A phenylalanine, set in a strand beside a run of aliphatic residues, was the most distinctive feature of this site on the SirA protein from Alphaproteobacteria. The surface also took in neighbouring strands, part of a helix and a loop near the N-terminus. The binder was a nanobody, numbered here sequentially rather than by an antibody scheme.

Target sequence: MTKHEKFSPAPFQLDITSEVCPLTFVKTKLMLEKMPVNSTLEIRLKGKEPLKNVPNSILEHGYVILSFKPEEPYGALDRIHRLLVHKN

Starting nanobody: QVQLQESGGGLVQPGGSLRLSCAASGRTFSTHNMSWFRQAPGKEREFVAVALWDGGATFYADSVQGRFTVSRDDAKNTVYLQMNSLKPEDTAVYYCAIKDYRGGKVISTYWGQGTQVTVSA

Backbone model:
């Protein structure tokens, strides 16, 4: 079977587009710690530093990245992205 | 029946390079993220790299950033790990892994059997 099946909307949402490090990953970590295992979190984030550091921190803590894509198909490299994370 | 088969491991001197391959069979994984993990003797299995299917982003453990490159060839159902500037601390069994997700939940995780990489003088 080659049919692609999209993920359901994440039950949890976090917008850190107004944050700077370290609060970007501190808030992300706190949310993930509160969430049930086997659930997903969609994060809105922007800026060169958060776009690098938040995904790296997620992977270092043993969580899983499912998707990482810009919100708009064109624009600055540091524009808003959506990061979909699975708590295993 | 799904199988993941790693290849390309071996013995190499410090500073050397190796290219690992992981061929998947039994199912198409062009819409799945493909990952590399490694396990050194006496240590826990650790994340190395991931290639996302949608949008093509790649991520790396800090210890390999700038030295390793993950890539994928969806037509061949295969993920690769190019390892440059190898160090003795890169010695490990390297595994590929693919997690199958539905509705935001892990249905299953497929693991390869592993390929040994040894970096020593």
């Amino acid at each position: 079977m080659t049919k692609h099946e999209k993920f359901s909307p994440a039950p949890f949402q976090l917008d850190i587009t107004s944050e700077v490090c370290p609060l970007t990953f501190v808030k992300t970590k706190l949310m993930l710690e509160k969430m049930p295992v086997n659930s997903t979190l969609e994060i809105r984030l922007k800026g060169k530093e958060p776009l690098k550091n938040v995904p790296n921190s997620i992977l270092e803590h043993g969580y899983v990245i499912l998707s990482f894509k810009p919100e708009e198909p064109y624009g600055a490299l540091d524009r808003i992205h959506r990061l979909l994370v699975h708590k295993n | 029946q799904v199988q993941l088969q790693e290849s390309g491991g071996g013995l190499v001197q410090p500073g050397g390079s190796l290219r690992l391959s992981c061929a998947a069979s039994g199912r198409t994984f062009s819409t799945h993220n493909m990952s590399w993990f490694r396990q050194a003797p006496g240590k826990e299995r650790e994340f190395v790299a991931v290639a996302l299917w949608d949008g093509g982003a790649t991520f790396y453990a800090d210890s390999v950033q700038g030295r390793f490159t993950v890539s994928r060839d969806d037509a061949k159902n295969t993920v690769y790990l190019q390892m440059n500037s190898l160090k003795p601390e890169d010695t490990a069994v390297y595994y590929c892994a693919i997690k199958d997700y539905r509705g935001g939940k892990v249905i299953s995780t497929y693991w390869g059997q592993g390929t040994q990489v040894t970096v020593s003088a």

All structures and binding outcomes came from computed models of the complex, not from measurement. Each variant was made from, and compared with, the best design so far, called the baseline.

## Variant 1: Y101K

Y101K in CDR3 weakened predicted binding. Tyr101 had rested against the target's Phe7 and Leu66, and with lysine the nanobody could not be placed reliably. A flexible, charged side chain was probably a poor substitute for a ring on this nonpolar patch.

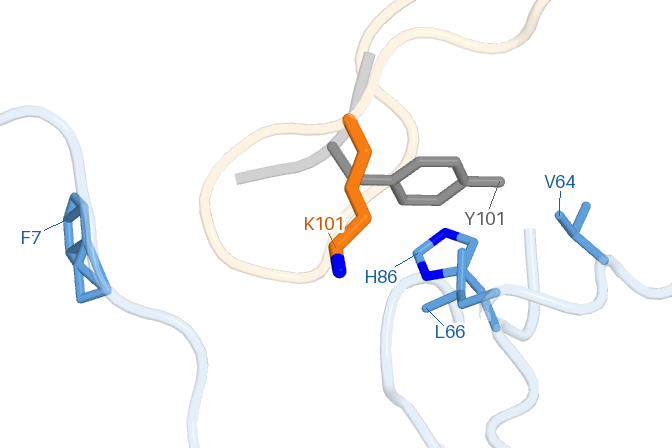
Y101K, with the old side chain in gray, the new one in orange, and target Phe7, Val64, Leu66 and His86 in blue. These views use one predicted model apiece and draw its polar contacts as dashes; only those that persist from model to model count as bonds in the text.

## Variant 2: G104L

G104L in CDR3 brought a predicted gain and became the baseline. Glycine had only grazed the surface, whereas leucine lay against the target's Pro11, Thr40 and Leu84, and its backbone hydrogen-bonded to Thr40 and His86. The added side chain seems to have covered unused nonpolar surface and may have steadied the loop.

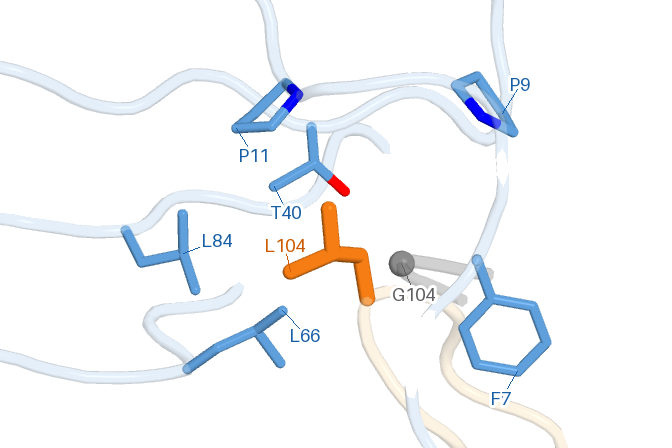
G104L beside target Pro11, Thr40 and Leu84.

## Variant 3: D54H, F59L

Together, D54H and F59L in CDR2 caused a large predicted loss. Asp54 had formed a salt bridge with the target's Lys69, while Phe59 had spanned target Pro55 and Leu59 on the helix and Ile65 and Phe68 on the strand. No dependable complex emerged, and the effects of losing the charge and the ring could not be separated.

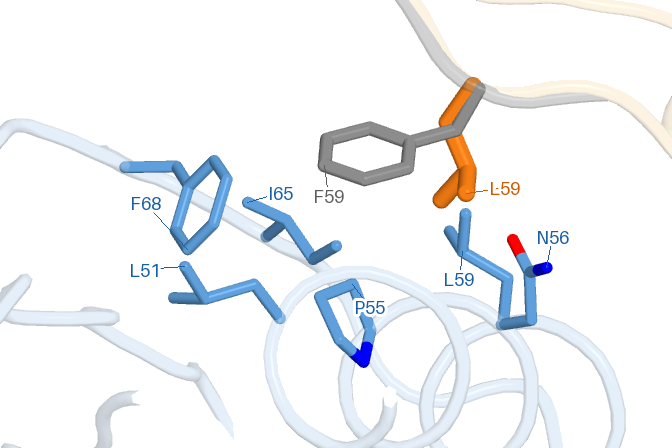
F59L, overlaid on the baseline pose, among target Pro55, Leu59, Ile65 and Phe68.

## Variant 4: N33P

Predicted binding was much weaker with N33P in CDR1. Asn33 had hydrogen-bonded to the backbone of the target's Ile65 and Leu66. Proline has no side-chain amide to do this, which may have mattered in these surroundings, but the model was too uncertain to tell.

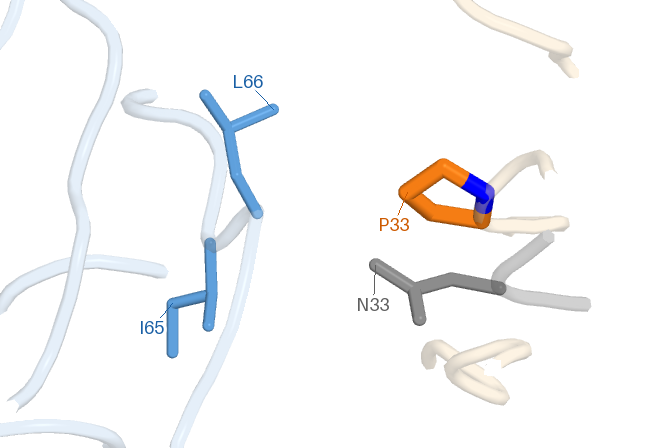
N33P next to target Ile65 and Leu66.

## Variant 5: F59M

F59M alone gave a large predicted loss. With the ring gone from between the target's helix and strand, the nanobody found no convincing position. Methionine is also nonpolar, so the flat, rigid shape of phenylalanine probably mattered.

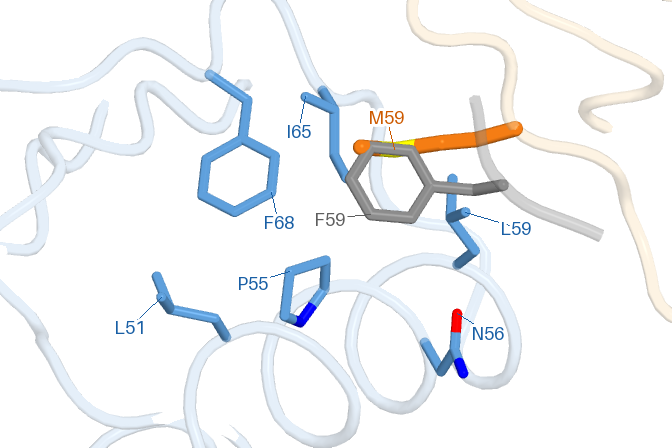
F59M among target Pro55, Leu59, Ile65 and Phe68.

## Variant 6: D54L

D54L left predicted binding far weaker. Leucine could not keep the salt bridge to the target's Lys69, and the binding geometry became uncertain. The missing negative charge was the likeliest cause.

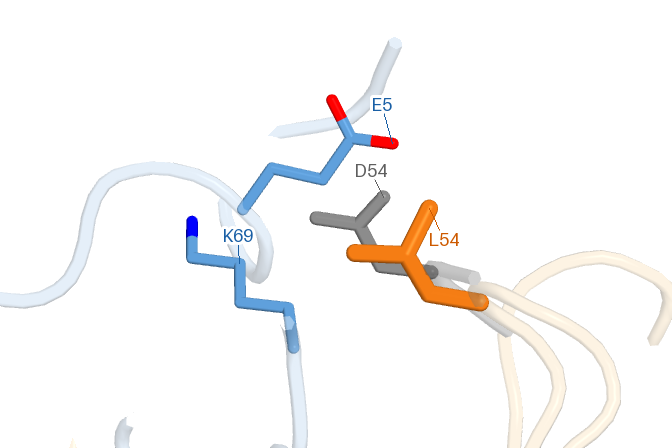
D54L near target Glu5 and Lys69.

## Variant 7: F59Y

A large predicted loss followed F59Y. Tyrosine added only a hydroxyl to the ring that had met the target's Ile65 and Phe68, yet no reliable complex formed in the model. The pocket may have lacked room or a hydrogen-bond partner for that group.

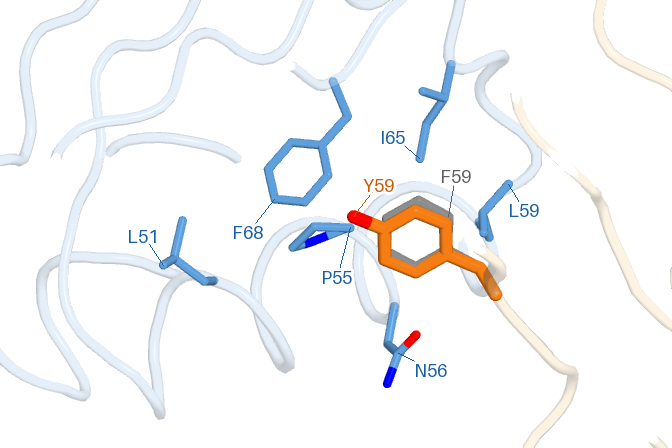
F59Y, overlaid on the baseline pose, among target Pro55, Leu59, Ile65 and Phe68.

## Variant 8: N33P, W53G

Combining N33P with W53G in CDR2 made predicted binding much stronger, and both mutations were kept. Pro33 traded the asparagine's hydrogen bonds for packing against the target's Leu66. The binder's Lys99 also reached Leu66, while its Tyr101 hydrogen-bonded to that residue's backbone and touched target Leu84. Binder Asp54 lost its packing against Lys69 but retained the salt bridge.

Neither tryptophan nor glycine at position 53 held a steady target contact. Since N33P alone had been harmful, removing the bulky tryptophan may have let the loops settle around the proline. W53G was never tested by itself.

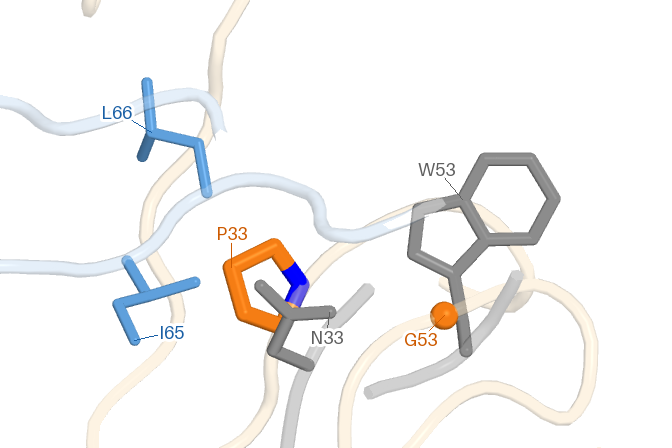
N33P and W53G with target Ile65 and Leu66.

## Variant 9: K99F, G103N, I107V

K99F, G103N and I107V in CDR3 produced a predicted gain and were carried forward. Phe99 kept the lysine's contacts with the target's Val64 and Leu66 and added His86, while Asn103 and Val107 made no lasting contact. The binder's Tyr101 lost its hydrogen bond, and its Leu104 stopped packing against target Thr40. A ring plausibly suited this largely nonpolar strand surface, although no mutation was isolated.

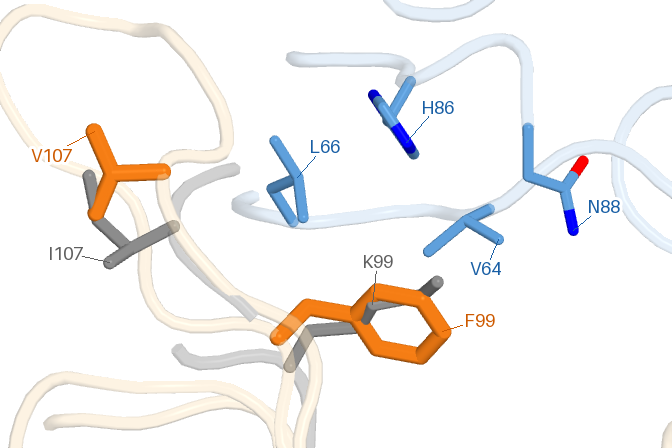
K99F and I107V near target Val64, Leu66 and His86.

## Variant 10: D54T, Y101R, L104F

With D54T, Y101R and L104F, predicted binding was much weaker. Arg101 and Phe104 touched the same target residues as their predecessors, but Thr54 lost the salt bridge to target Lys69. That pointed again to the charge at position 54, though the other mutations may have contributed.

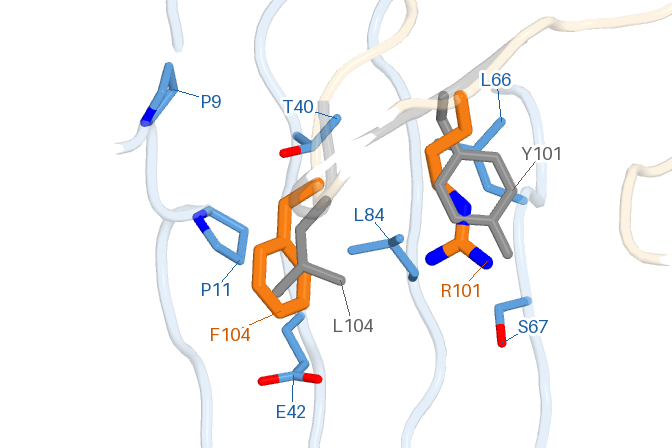
L104F and Y101R with target Pro11, Thr40, Leu66 and Leu84.

## Variant 11: F99R, L104F, K105F

F99R, L104F and K105F left predicted binding essentially unchanged, so the baseline stayed. Arg99 still met the target's Val64 and Leu66 but not His86, and Phe104 kept the leucine's contacts. Phe105 spread over target Pro9, Ala10, Pro11 and Thr40, a region the lysine had only brushed. Gains and losses may have cancelled.

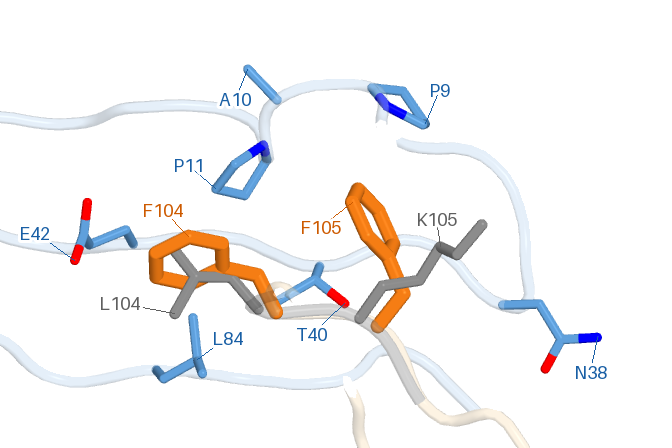
L104F and K105F with target Pro9, Ala10, Pro11, Thr40 and Leu84.

## Variant 12: F99D, K105T

The pair F99D and K105T led to a large predicted loss. Asp99 held on to the target's Leu66 but gave up Val64 and His86, while position 105 stayed peripheral. A short, charged side chain on a nonpolar surface was the more likely problem.

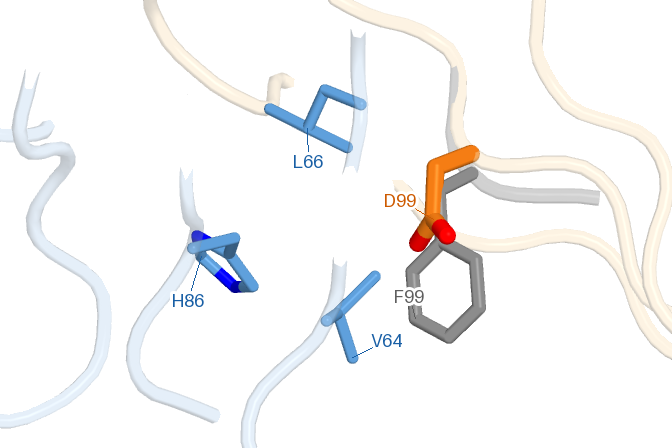
F99D beside target Val64, Leu66 and His86.

## Variant 13: L52V, V106L

Predicted binding weakened with L52V in CDR2 and V106L in CDR3. The shorter Val52 reached the target's Ser67 and Phe68 but no longer Ile65. Leu106 kept the valine's contacts with target Leu66 and His86, yet the binder's Phe99 lost Leu66. Either reduced reach at 52 or crowding from 106 could have been responsible.

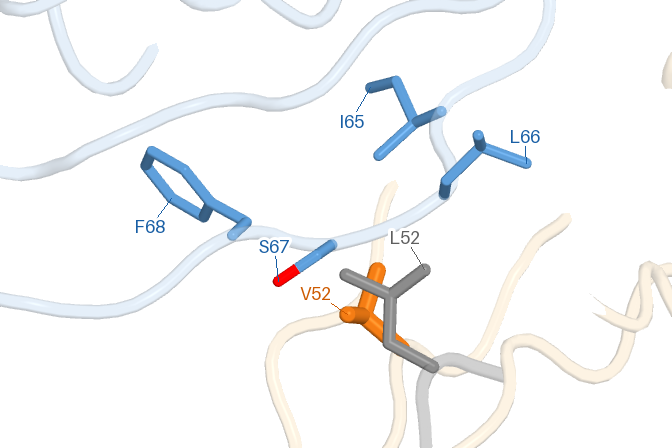
L52V along target Ile65, Leu66, Ser67 and Phe68.

## Variant 14: L104I

L104I made predicted binding far weaker. Isoleucine retained the contact with target Pro11 and the backbone hydrogen bond to Thr40, but missed Leu84. The binder's Val107 also replaced Val106 against target Leu66 and His86, suggesting that branching close to the backbone had shifted the loop.

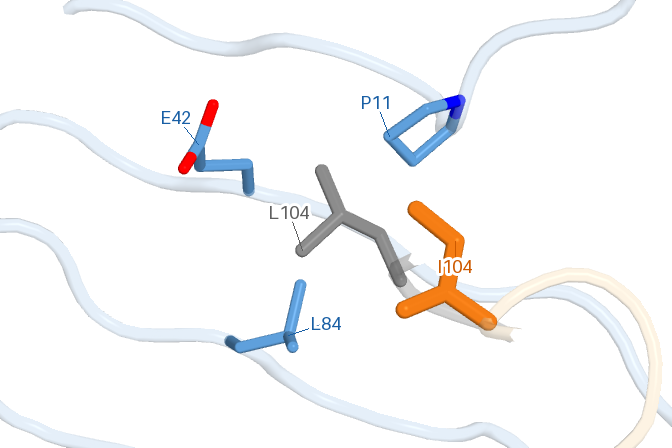
L104I near target Pro11, Glu42 and Leu84.

## Variant 15: P33Y, Y101Q

P33Y with Y101Q resulted in a large predicted loss. Both original residues had lain against the target's Leu66, and the variant had no trustworthy placement. Tyrosine may have been too bulky at 33, or glutamine too polar to replace the ring at 101.

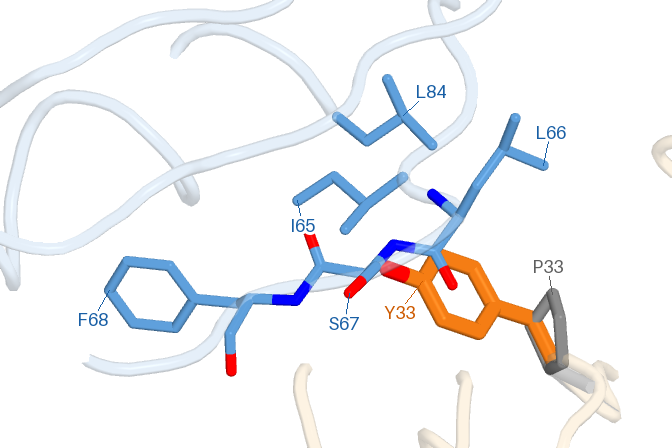
P33Y, overlaid on the baseline pose, near target Ile65, Leu66 and Ser67.

## Variant 16: P33I, F59L, V106G

Predicted binding was far weaker after P33I, F59L and V106G. The mutations removed the ring that had met target Phe68 and altered side chains that had covered Leu66, leaving the complex poorly defined. The result fitted earlier losses at position 59 without isolating it.

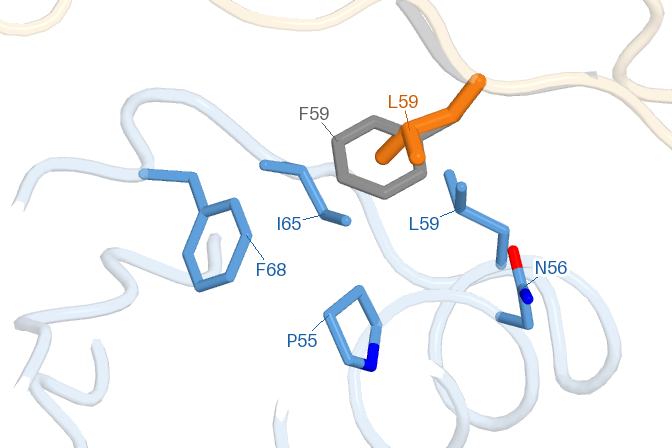
F59L, overlaid on the baseline pose, with target Pro55, Leu59, Ile65 and Phe68.

## Variant 17: P33I, L52T, L104N

P33I, L52T and L104N brought a large predicted loss. Polar residues replaced leucines that had covered the target's Ile65 and Phe68 on one side and Pro11 and Leu84 on the other. Poorer nonpolar packing or the missing proline could have been the cause, but the new contacts could not be established.

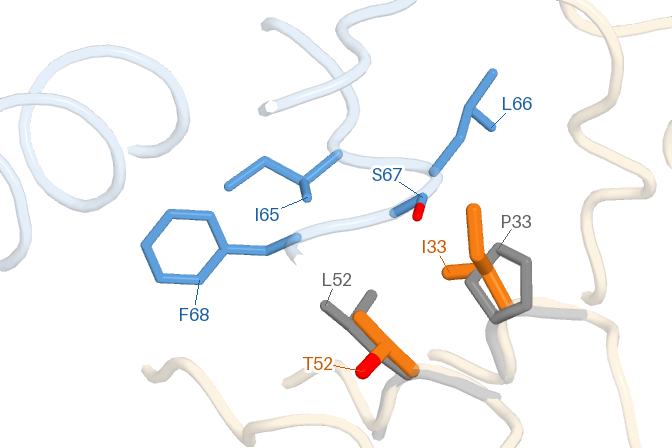
L52T and P33I, overlaid on the baseline pose, along target Ile65 to Phe68.

## Variant 18: F59K, K105N, V106N

The combination F59K, K105N and V106N sharply weakened predicted binding. A charge replaced the ring between the target's helix and strand, and an amide replaced the valine on target Leu66 and His86. Both probably suited these surfaces poorly, although no clear binding mode was available to confirm it.

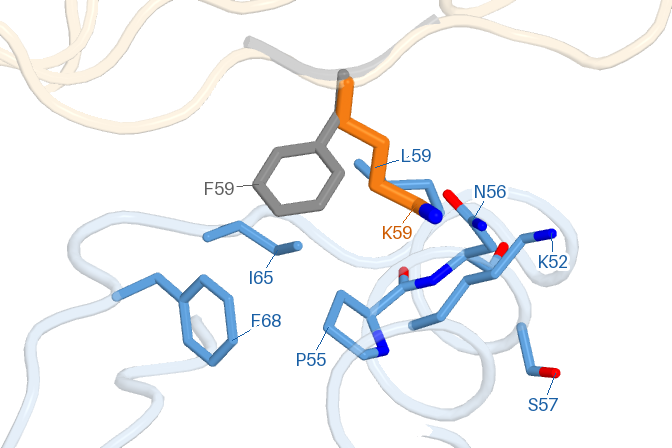
F59K, overlaid on the baseline pose, among target Pro55, Leu59, Ile65 and Phe68.

## Variant 19: Y101F, V106P

Y101F and V106P gave a predicted loss. Phe101 preserved the contacts with target Leu66 and Leu84, but Pro106 came away from Leu66 and His86. The binder's Leu104 also lost its backbone hydrogen bond to target Thr40, so proline may have distorted CDR3.

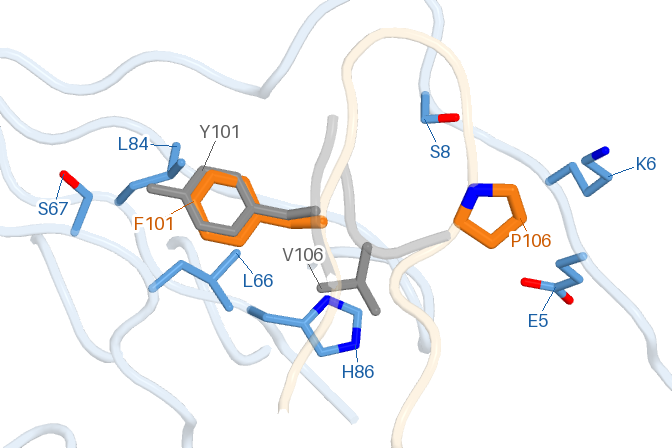
Y101F and V106P with target Leu66, Leu84 and His86.

## The final design

Variant 9 was the best design, with much stronger predicted binding than the start. It carried N33P, W53G, K99F, G103N, G104L and I107V, and its interface was modelled with confidence.

Final nanobody: QVQLQESGGGLVQPGGSLRLSCAASGRTFSTHPMSWFRQAPGKEREFVAVALGDGGATFYADSVQGRFTVSRDDAKNTVYLQMNSLKPEDTAVYYCAIFDYRNLKVVSTYWGQGTQVTVSA

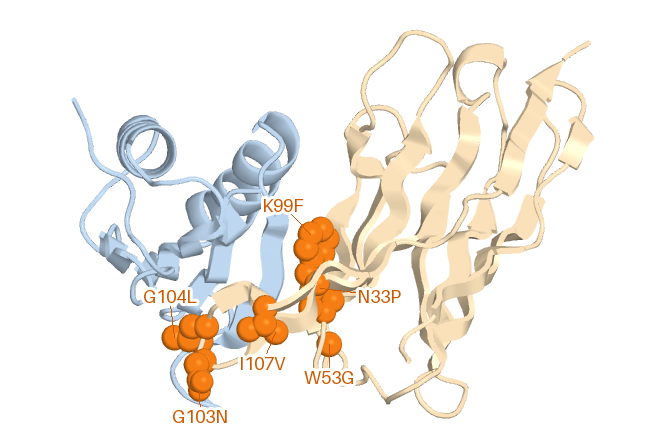
The final complex, with the target in pale blue, the binder in pale orange and the mutated side chains as orange spheres.

## What the predictions favored

The predictions favored nonpolar cover over the target's strands. Target Leu66 was the hub, surrounded by the binder's Pro33, Phe99, Tyr101 and Val106, with proline at 33 helping only alongside Gly53. Binder position 104 did best with a side chain reaching both Pro11 and Leu84 on the target: leucine served, and phenylalanine appeared tolerable. In CDR2, the models preferred phenylalanine at 59 between helix and strand, leucine at 52 to reach target Ile65, and aspartate at 54 to pair with target Lys69.

The clearest changes to avoid were replacing Phe59, even with close relatives, removing the charge at 54, and putting isoleucine at 104. Aspartate at 99 and proline at 106 also looked unfavorable, though each was seen only with another mutation.